Client: The target is GTP pyrophosphokinase, with this sequence: MNTQALVQVAQDIATRAHAGQVDKSGVEYITHPARVAAGVRAHGGDDAAIATAWLHDVLEDCEVTEADLGAAGIPVPVIEAVRALTKREGETLEDYCARVRGNPTGLLVKRADIEDNTDPARTAVLPAETRERLAAKYARTRSLLGFPQPH

The starting design is a 63-residue minibinder: DELQDAKDRLEEQTTSFLRRFNKVANQPGARTPKGIDALTAAAQRLGIALRRFIGQAEEDAAQ

Structure prediction before any mutation:
């Protein structure tokens, strides 16, 4: 599978898996992976990183397995990056971030993920308490991942 | 913190599921293989979010 086909396969999998899912604002969830993929491209990510961005929540949110990804032709390095990005039961934020730092593709995708989740256009419509809690969580996450704080 | 995150995800997936359920239940034209597949996917995502919330609640209660 060439790298252009890889991105399209990843996009198709994510689109089917997230079909009908909405975020806190009622916006179709698939637009989040789409924006993360665009952010990864803007940071100079290759097609493997862009494909990882499309898939980054499918193991966490959806009934999609690593075996399903492999059967669809997703390469092992992309599967490993998605696995690194998937929170585990009982895992602390510190342990999660340490795992993500150990996967360069995962780290790049997580940077774009945090940027999208903290975009003022998306956060301004949340209740103030939720917005403040998420801001604190992402500030701590940025610190643990070695990313700069905004502003 | 982890309990609240799990609660937030469960609430989102509950909303998503109800939207799909109401569409299929109330609109005969939505009872197609594609529409039923989307409802199945929404149910599966809800189950994942629910199990994670319950697991986190059990950990919280054990402390």
């Amino acid at each position: 599978m060439n790298t252009q086909a890889l991105v399209q396969v990843a996009q198709d999998i994510a689109t089917r898996a997230h079909a009908g899912q909405v975020d806190k604002s009622g916006v179709e969830y698939i637009t989040h992976p789409a924006r993360v993929a665009a952010g990864v491209r803007a940071h100079g990510g290759d097609d493997a990183a862009i494909a990882t961005a499309w898939l980054h929540d499918v193991l966490e949110d959806c009934e999609v397995t690593e075996a399903d990804l492999g059967a669809a032709g997703i390469p092992v390095p992309v599967i490993e990056a998605v696995r690194a990005l998937t929170k585990r039961e009982g895992e602390t934020l510190e342990d999660y971030c340490a795992r993500v730092r150990g996967n360069p593709t995962g780290l790049l995708v997580k940077r774009a993920d945090i940027e999208d989740n903290t975009d003022p256009a998306r956060t301004a419509v949340l209740p103030a308490e939720t917005r403040e809690r998420l801001a604190a969580k992402y500030a701590r996450t940025r610190s643990l991942l070695g990313f700069p704080q905004p502003h | 913190d982890e309990l609240q995150d799990a609660k937030d995800r469960l609430e989102e997936q509950t909303t998503s599921f109800l939207r799909r359920f109401n569409k299929v239940a109330n609109q005969p034209g939505a009872r197609t293989p594609k529409g039923i597949d989307a409802l199945t996917a929404a149910a599966q995502r809800l189950g994942i979010a629910l199990r994670r919330f319950i697991g986190q609640a059990e950990e919280d209660a054990a402390q």

Where does it sit?

Consultant: Two of its helices lie across a patch of target helices and loops, including Ala17 to Lys24, Glu60 to Glu63, and the basic pair Arg133 and Lys137. Every structure and binding outcome here comes from computation, not experiment.

Client: What does R45Y do? Binder Arg45, in helix 2, hydrogen-bonds to the backbone of target Ala17 and Ala19 and lies against His18, Gln21, Asp61 and Cys62.

Consultant: Predicted binding is greatly reduced, and the mutant has no reliable placement. A rigid tyrosine ring probably cannot replace arginine's reach and multiple hydrogen-bond donors. The start remains the parent, the best design so far.

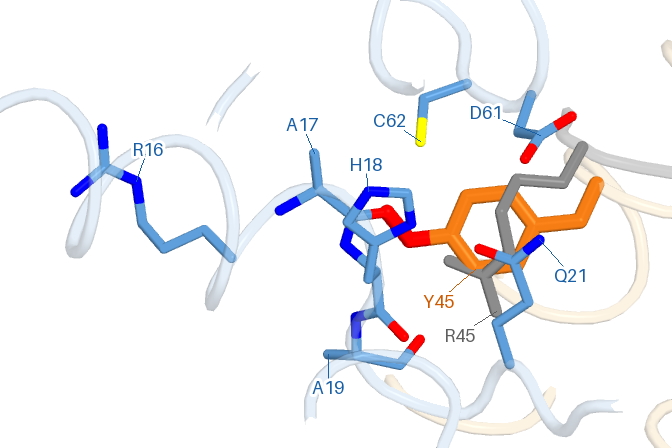
R45Y near target Ala17, Ala19 and Asp61, with the old side chain gray, the new one orange and target residues blue. Throughout, dashed lines are the polar contacts of just the one model drawn; the text follows the consensus of the predictions, so the two can differ.

Client: And R19L with I48W? Binder Arg19 touches target Val22, while binder Ile48 rests on target Cys62 and Glu63.

Consultant: This mutant ranks far worse, with no trustworthy bound arrangement. Tryptophan may be too bulky there, though either mutation could be responsible.

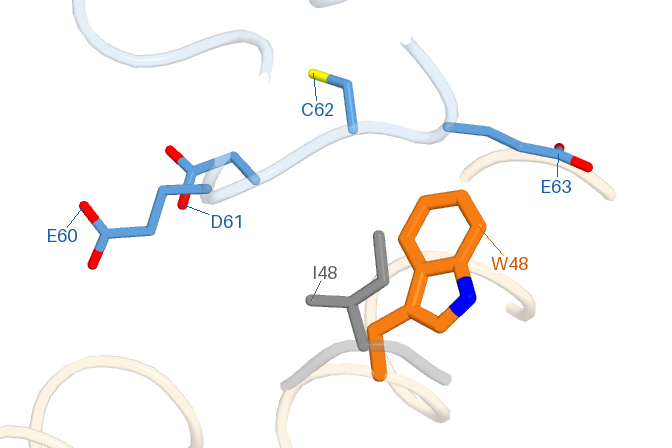
I48W beside target Cys62 and Glu63.

Client: What about E2Y with I48A? Binder Glu2 only grazes target Glu91 and Leu93, and binder Ile48 again starts against target Cys62 and Glu63.

Consultant: It is a far poorer predicted binder, and its position is uncertain. Both mutants that replace Ile48 fare badly, suggesting that a medium-sized hydrophobic group fits, but neither changes it alone.

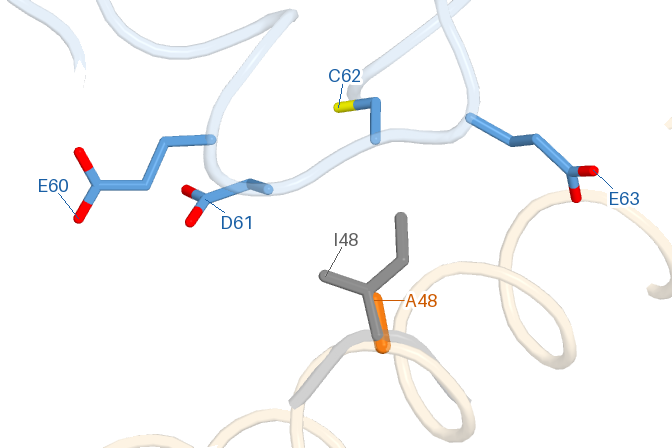
I48A, laid onto the parent's pose, beside target Cys62 and Glu63.

Client: How about A41M with R45H? Binder Ala41 has no steady contact, whereas binder Arg45 holds the target backbone at Ala17 and Ala19.

Consultant: Predicted affinity is much lower, and no dependable complex emerges. Given R45Y, I suspect histidine, which is probably too short to bridge those backbone groups. Methionine may contribute too.

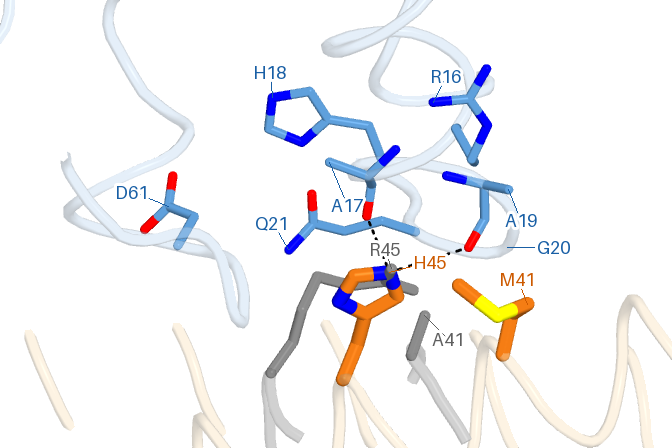
R45H and A41M near target Arg16 to Gln21 and Asp61.

Client: What happens with E59R? Binder Glu59 just brushes target Glu89 and Gly90.

Consultant: Predicted binding is improved, and this mutant becomes the parent. Arg59 settles against both loop residues. Reversing the charge probably suits the acidic Glu89, although no salt bridge appears.

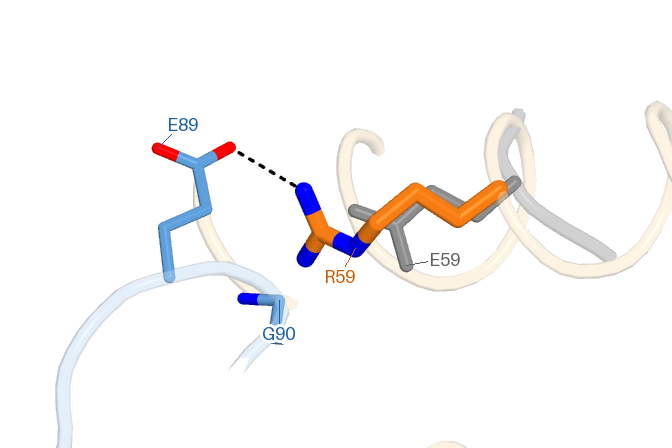
E59R beside target Glu89 and Gly90.

Client: And E12N with A41L? Binder Glu12 lies against target Asp23 and Lys24, while binder Ala41 still lacks a steady partner.

Consultant: The pair ranks better, and both mutations carry forward. Asn12 keeps contact with target Lys24, and Leu41 reaches target Arg16. Removing a negative charge beside Asp23 could help, as could the added packing, but their shares cannot be separated.

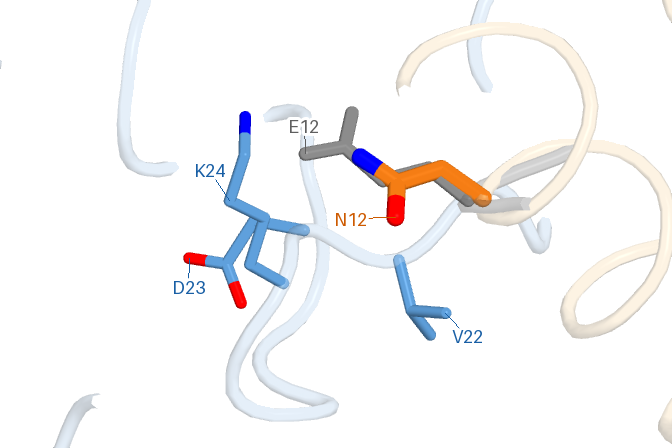
E12N near target Val22, Asp23 and Lys24.

Client: What about S16H with R20L? Binder Ser16 touches target Gln21 and hydrogen-bonds to the Val22 backbone. Binder Arg20 hardly reaches target Gly20.

Consultant: Together they are predicted to be severely damaging, leaving no credible docking. Histidine may not fit where a small hydroxyl meets the backbone, though its effect is not isolated.

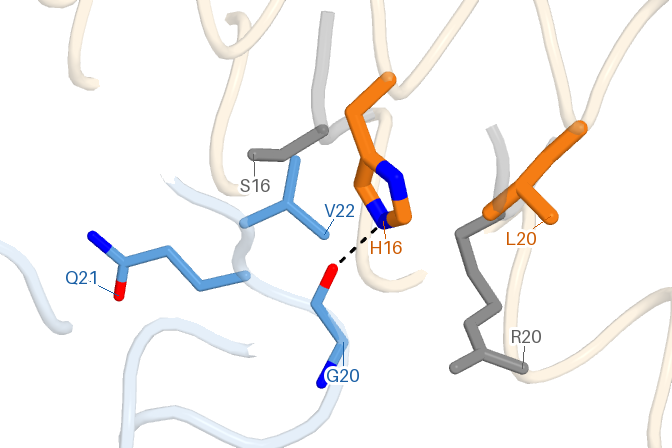
S16H and R20L beside target Gly20, Gln21 and Val22.

Client: And R20V with R52K? Binder Arg20 skims target Gly20. In this parent, binder Arg52 hydrogen-bonds to the backbone of target Lys87 and touches Glu89.

Consultant: Predicted affinity is higher, making this the new parent. Val20 sits against target Gly20, while Lys52 hydrogen-bonds to the target's Glu60 backbone and still touches Glu89. Compact valine may suit the exposed glycine backbone, and lysine the acidic surroundings. Either could account for the gain.

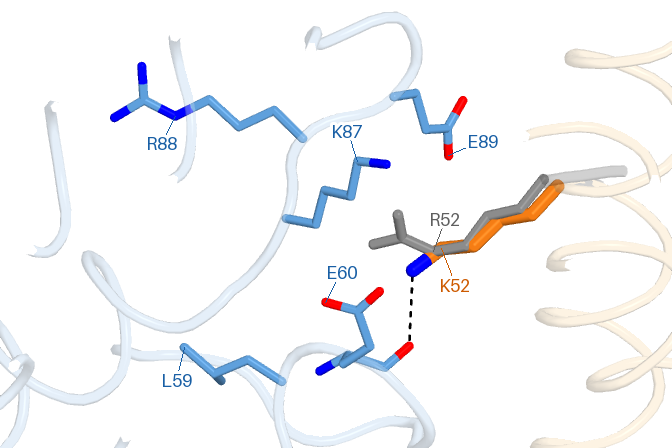
R52K among target Glu60, Lys87 and Glu89.

Client: What does K52Y do, replacing that lysine between target Glu60 and Glu89?

Consultant: Predicted binding is essentially unchanged, so the parent stays. Tyr52 touches Glu89 but lacks the backbone bond. Binder Arg9 trades its salt bridge with target Asp61 for a bond to the Glu60 backbone, and binder Asp5 gains a bridge to target Lys87. These shifts may cancel out.

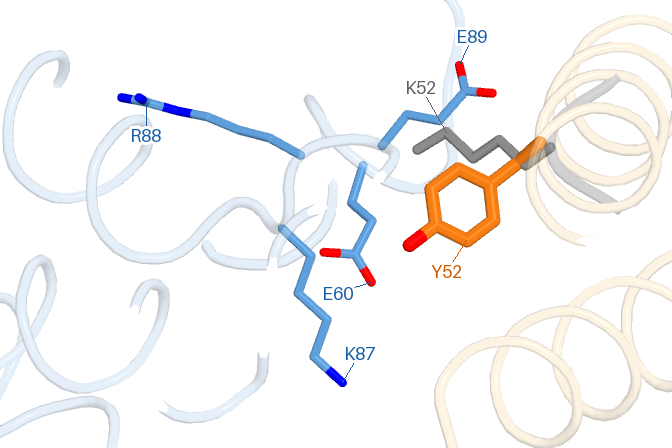
K52Y near target Glu60 and Glu89.

Client: And R19Q? Binder Arg19 leans on target Val22.

Consultant: It is predicted to be tolerated, but is not kept. Gln19 also leans on Val22, although binder Lys52 loses touch with target Glu89. The valine contact apparently needs no charge.

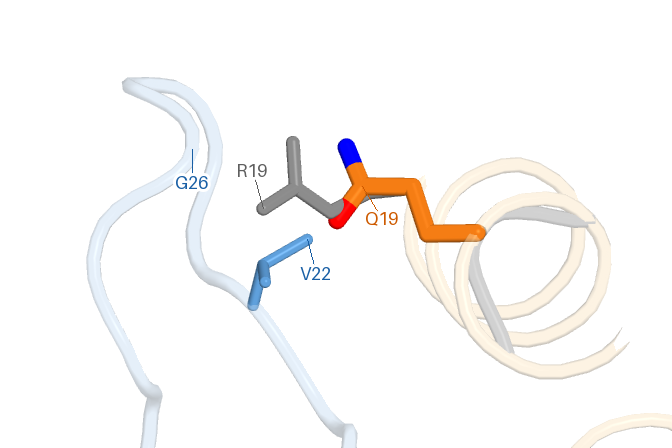
R19Q near target Val22 and Gly26.

Client: How does D5L with D37S fare? Binder Asp5 forms salt bridges with target Arg133 and Lys137, and binder Asp37 with target Arg16.

Consultant: It ranks worse than the parent. Leu5 only grazes Lys137, Ser37 has no stable contact, and binder Leu41 comes away from target Arg16. Lost charge pairing is the likely cost, at either site or both.

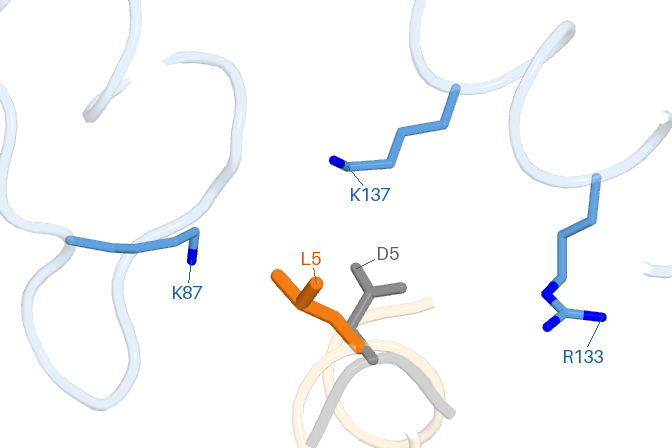
D5L near target Lys87, Arg133 and Lys137.

Client: What about D37E alone, at that salt bridge to target Arg16?

Consultant: Predicted affinity is about the same, and the parent keeps Asp37. Glutamate forms the same bridge, so either length of acid seems to serve.

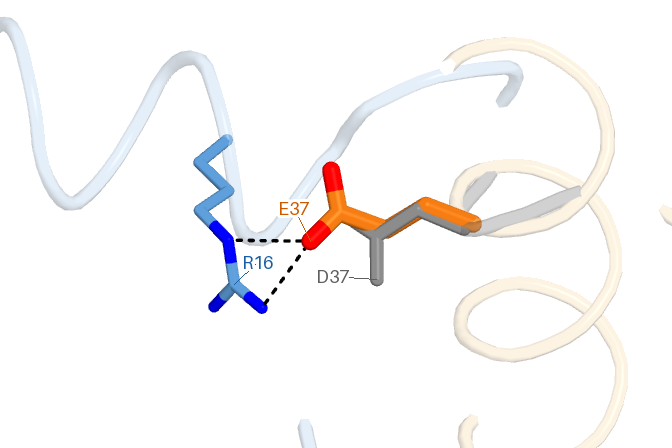
D37E beside target Arg16.

Client: And Q13N with S16Y? Binder Gln13 and Ser16 both touch target Gln21, and the serine bonds to the target's Val22 backbone.

Consultant: Predicted binding is sharply reduced, and the mutant cannot be placed with confidence. As with histidine, a ring at binder position 16 may crowd the target loop, but again a second mutation clouds the cause.

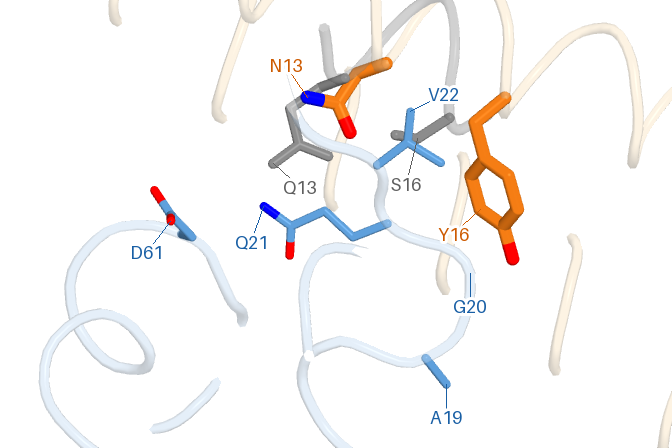
S16Y and Q13N near target Gln21, Val22 and Asp61.

Client: What about Q13H with K52F? Binder Gln13 touches target Gln21, and binder Lys52 bonds to the target's Glu60 backbone and touches Glu89.

Consultant: This is a poorer predicted binder. His13 hydrogen-bonds to target Asp61, Phe52 lies on target Arg88 and Glu89, and new bonds elsewhere reach the target backbone at Gly90 and Leu93. However, binder Arg9 loses its bridge to target Asp61, and binder Ser16 and Leu41 lose their packing against target Gln21 and Arg16, respectively. Those losses may outweigh the additions.

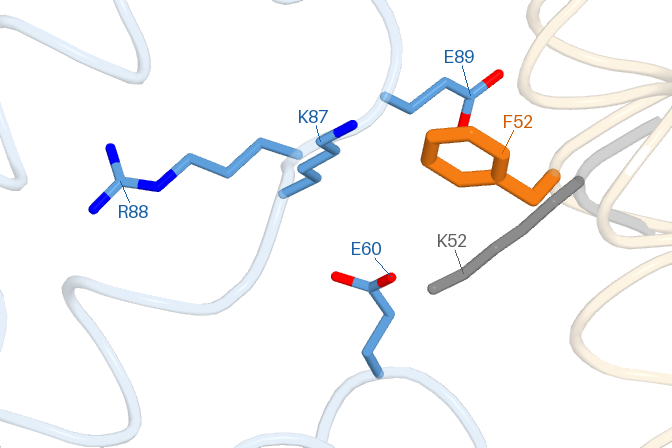
K52F near target Glu60, Arg88 and Glu89.

Client: And A38T? Binder Ala38 makes only glancing contact with target Ala19.

Consultant: That is predicted to be advantageous, and it joins the parent. Thr38 rests against Ala19, probably because its slightly larger side chain closes a small gap.

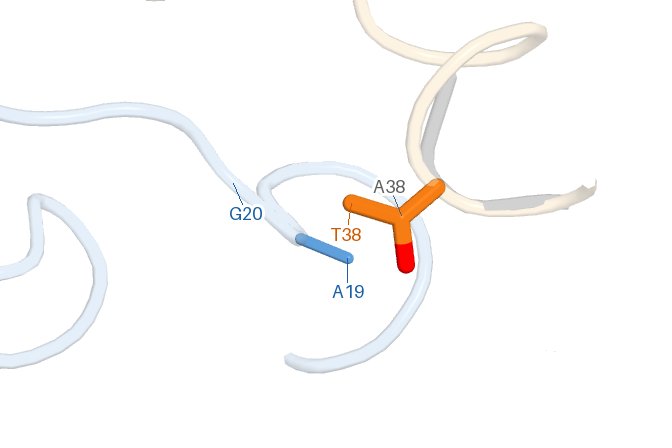
A38T beside target Ala19 and Gly20.

Client: What does R45N do? Binder Arg45 now hydrogen-bonds to target Gln21 as well as the Ala17 and Ala19 backbone, and lies against His18, Gln21 and Cys62.

Consultant: The mutant ranks far worse. Asn45 retains only the Ala17 bond and the Cys62 contact. Although polar, asparagine seems too short to span the site.

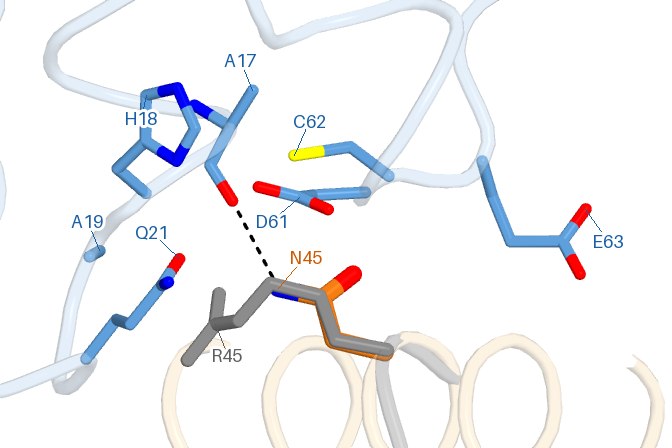
R45N among target Ala17, Ala19, Gln21 and Cys62.

Client: How about R9K with L41A? Binder Arg9 pairs with target Asp61, and binder Leu41 rests on target Arg16.

Consultant: Predicted binding is roughly unchanged, so the parent stands. Lys9 bridges to both target Glu60 and Asp61. Ala41 merely skims the target, and binder Asp37 loses its bridge to target Arg16. The extra charge pairing may offset these losses.

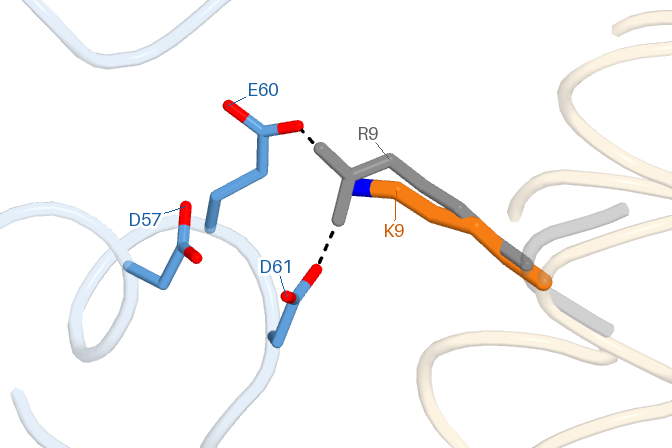
R9K near target Asp57, Glu60 and Asp61.

Client: And E2Q? In this parent, binder Glu2 forms a salt bridge with target Lys87.

Consultant: It ranks about level and is not carried forward. Gln2 instead hydrogen-bonds to the backbone of target Glu91, plausibly an even exchange.

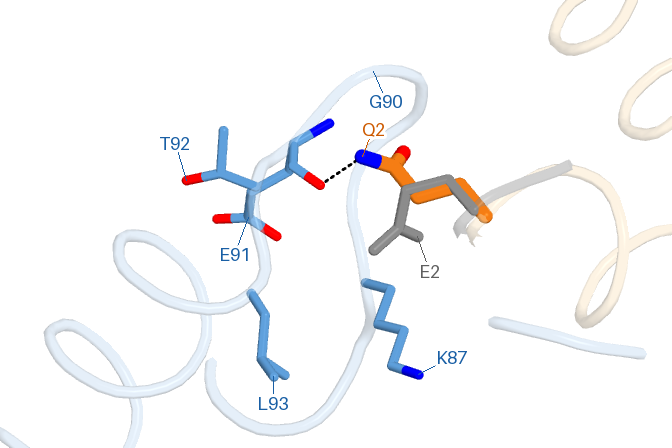
E2Q near target Lys87 and Glu91.

Client: Which design ranks best overall?

Consultant: The one carrying E12N, R20V, A38T, A41L, R52K and E59R. It is a far better predicted binder than the start, with a confidently modelled interface. Its sequence is: DELQDAKDRLENQTTSFLRVFNKVANQPGARTPKGIDTLTLAAQRLGIALRKFIGQAERDAAQ

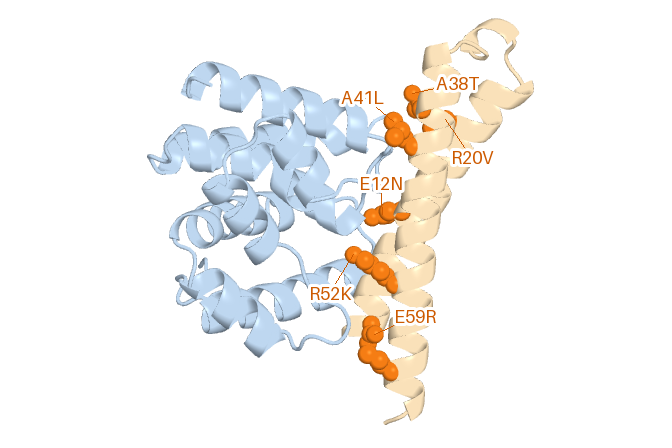
The whole final complex, with the target pale blue, the binder pale orange and side chains that differ from the start as orange spheres.

Client: So what does this target want from a binder?

Consultant: Most clearly, the predictions favor arginine at binder position 45, reaching the backbone of target Ala17 and Ala19. They also appear to favor a small hydroxyl at 16 for the target's Val22 backbone and a medium hydrophobic group at 48 against target Cys62 and Glu63, although that evidence comes from paired mutations.

Around this core, they favor complementary charges: binder acids at 5 and 37 facing target Lys137 and Arg16, a basic residue at 9 facing target Asp61, and arginine at 59 beside target Glu89. Threonine at binder position 38 adds useful packing against target Ala19. Binder Asn12 with Leu41, and Val20 with Lys52, are supported only as pairs, while positions 2, 19 and 52 allow some variation.

The predictions argue against replacing binder Arg45 and, less certainly, against putting rings at 16, greatly resizing 48, or removing the acids at 5 and 37 together. New contacts at the edge are no assurance of better predicted binding when established ones are lost.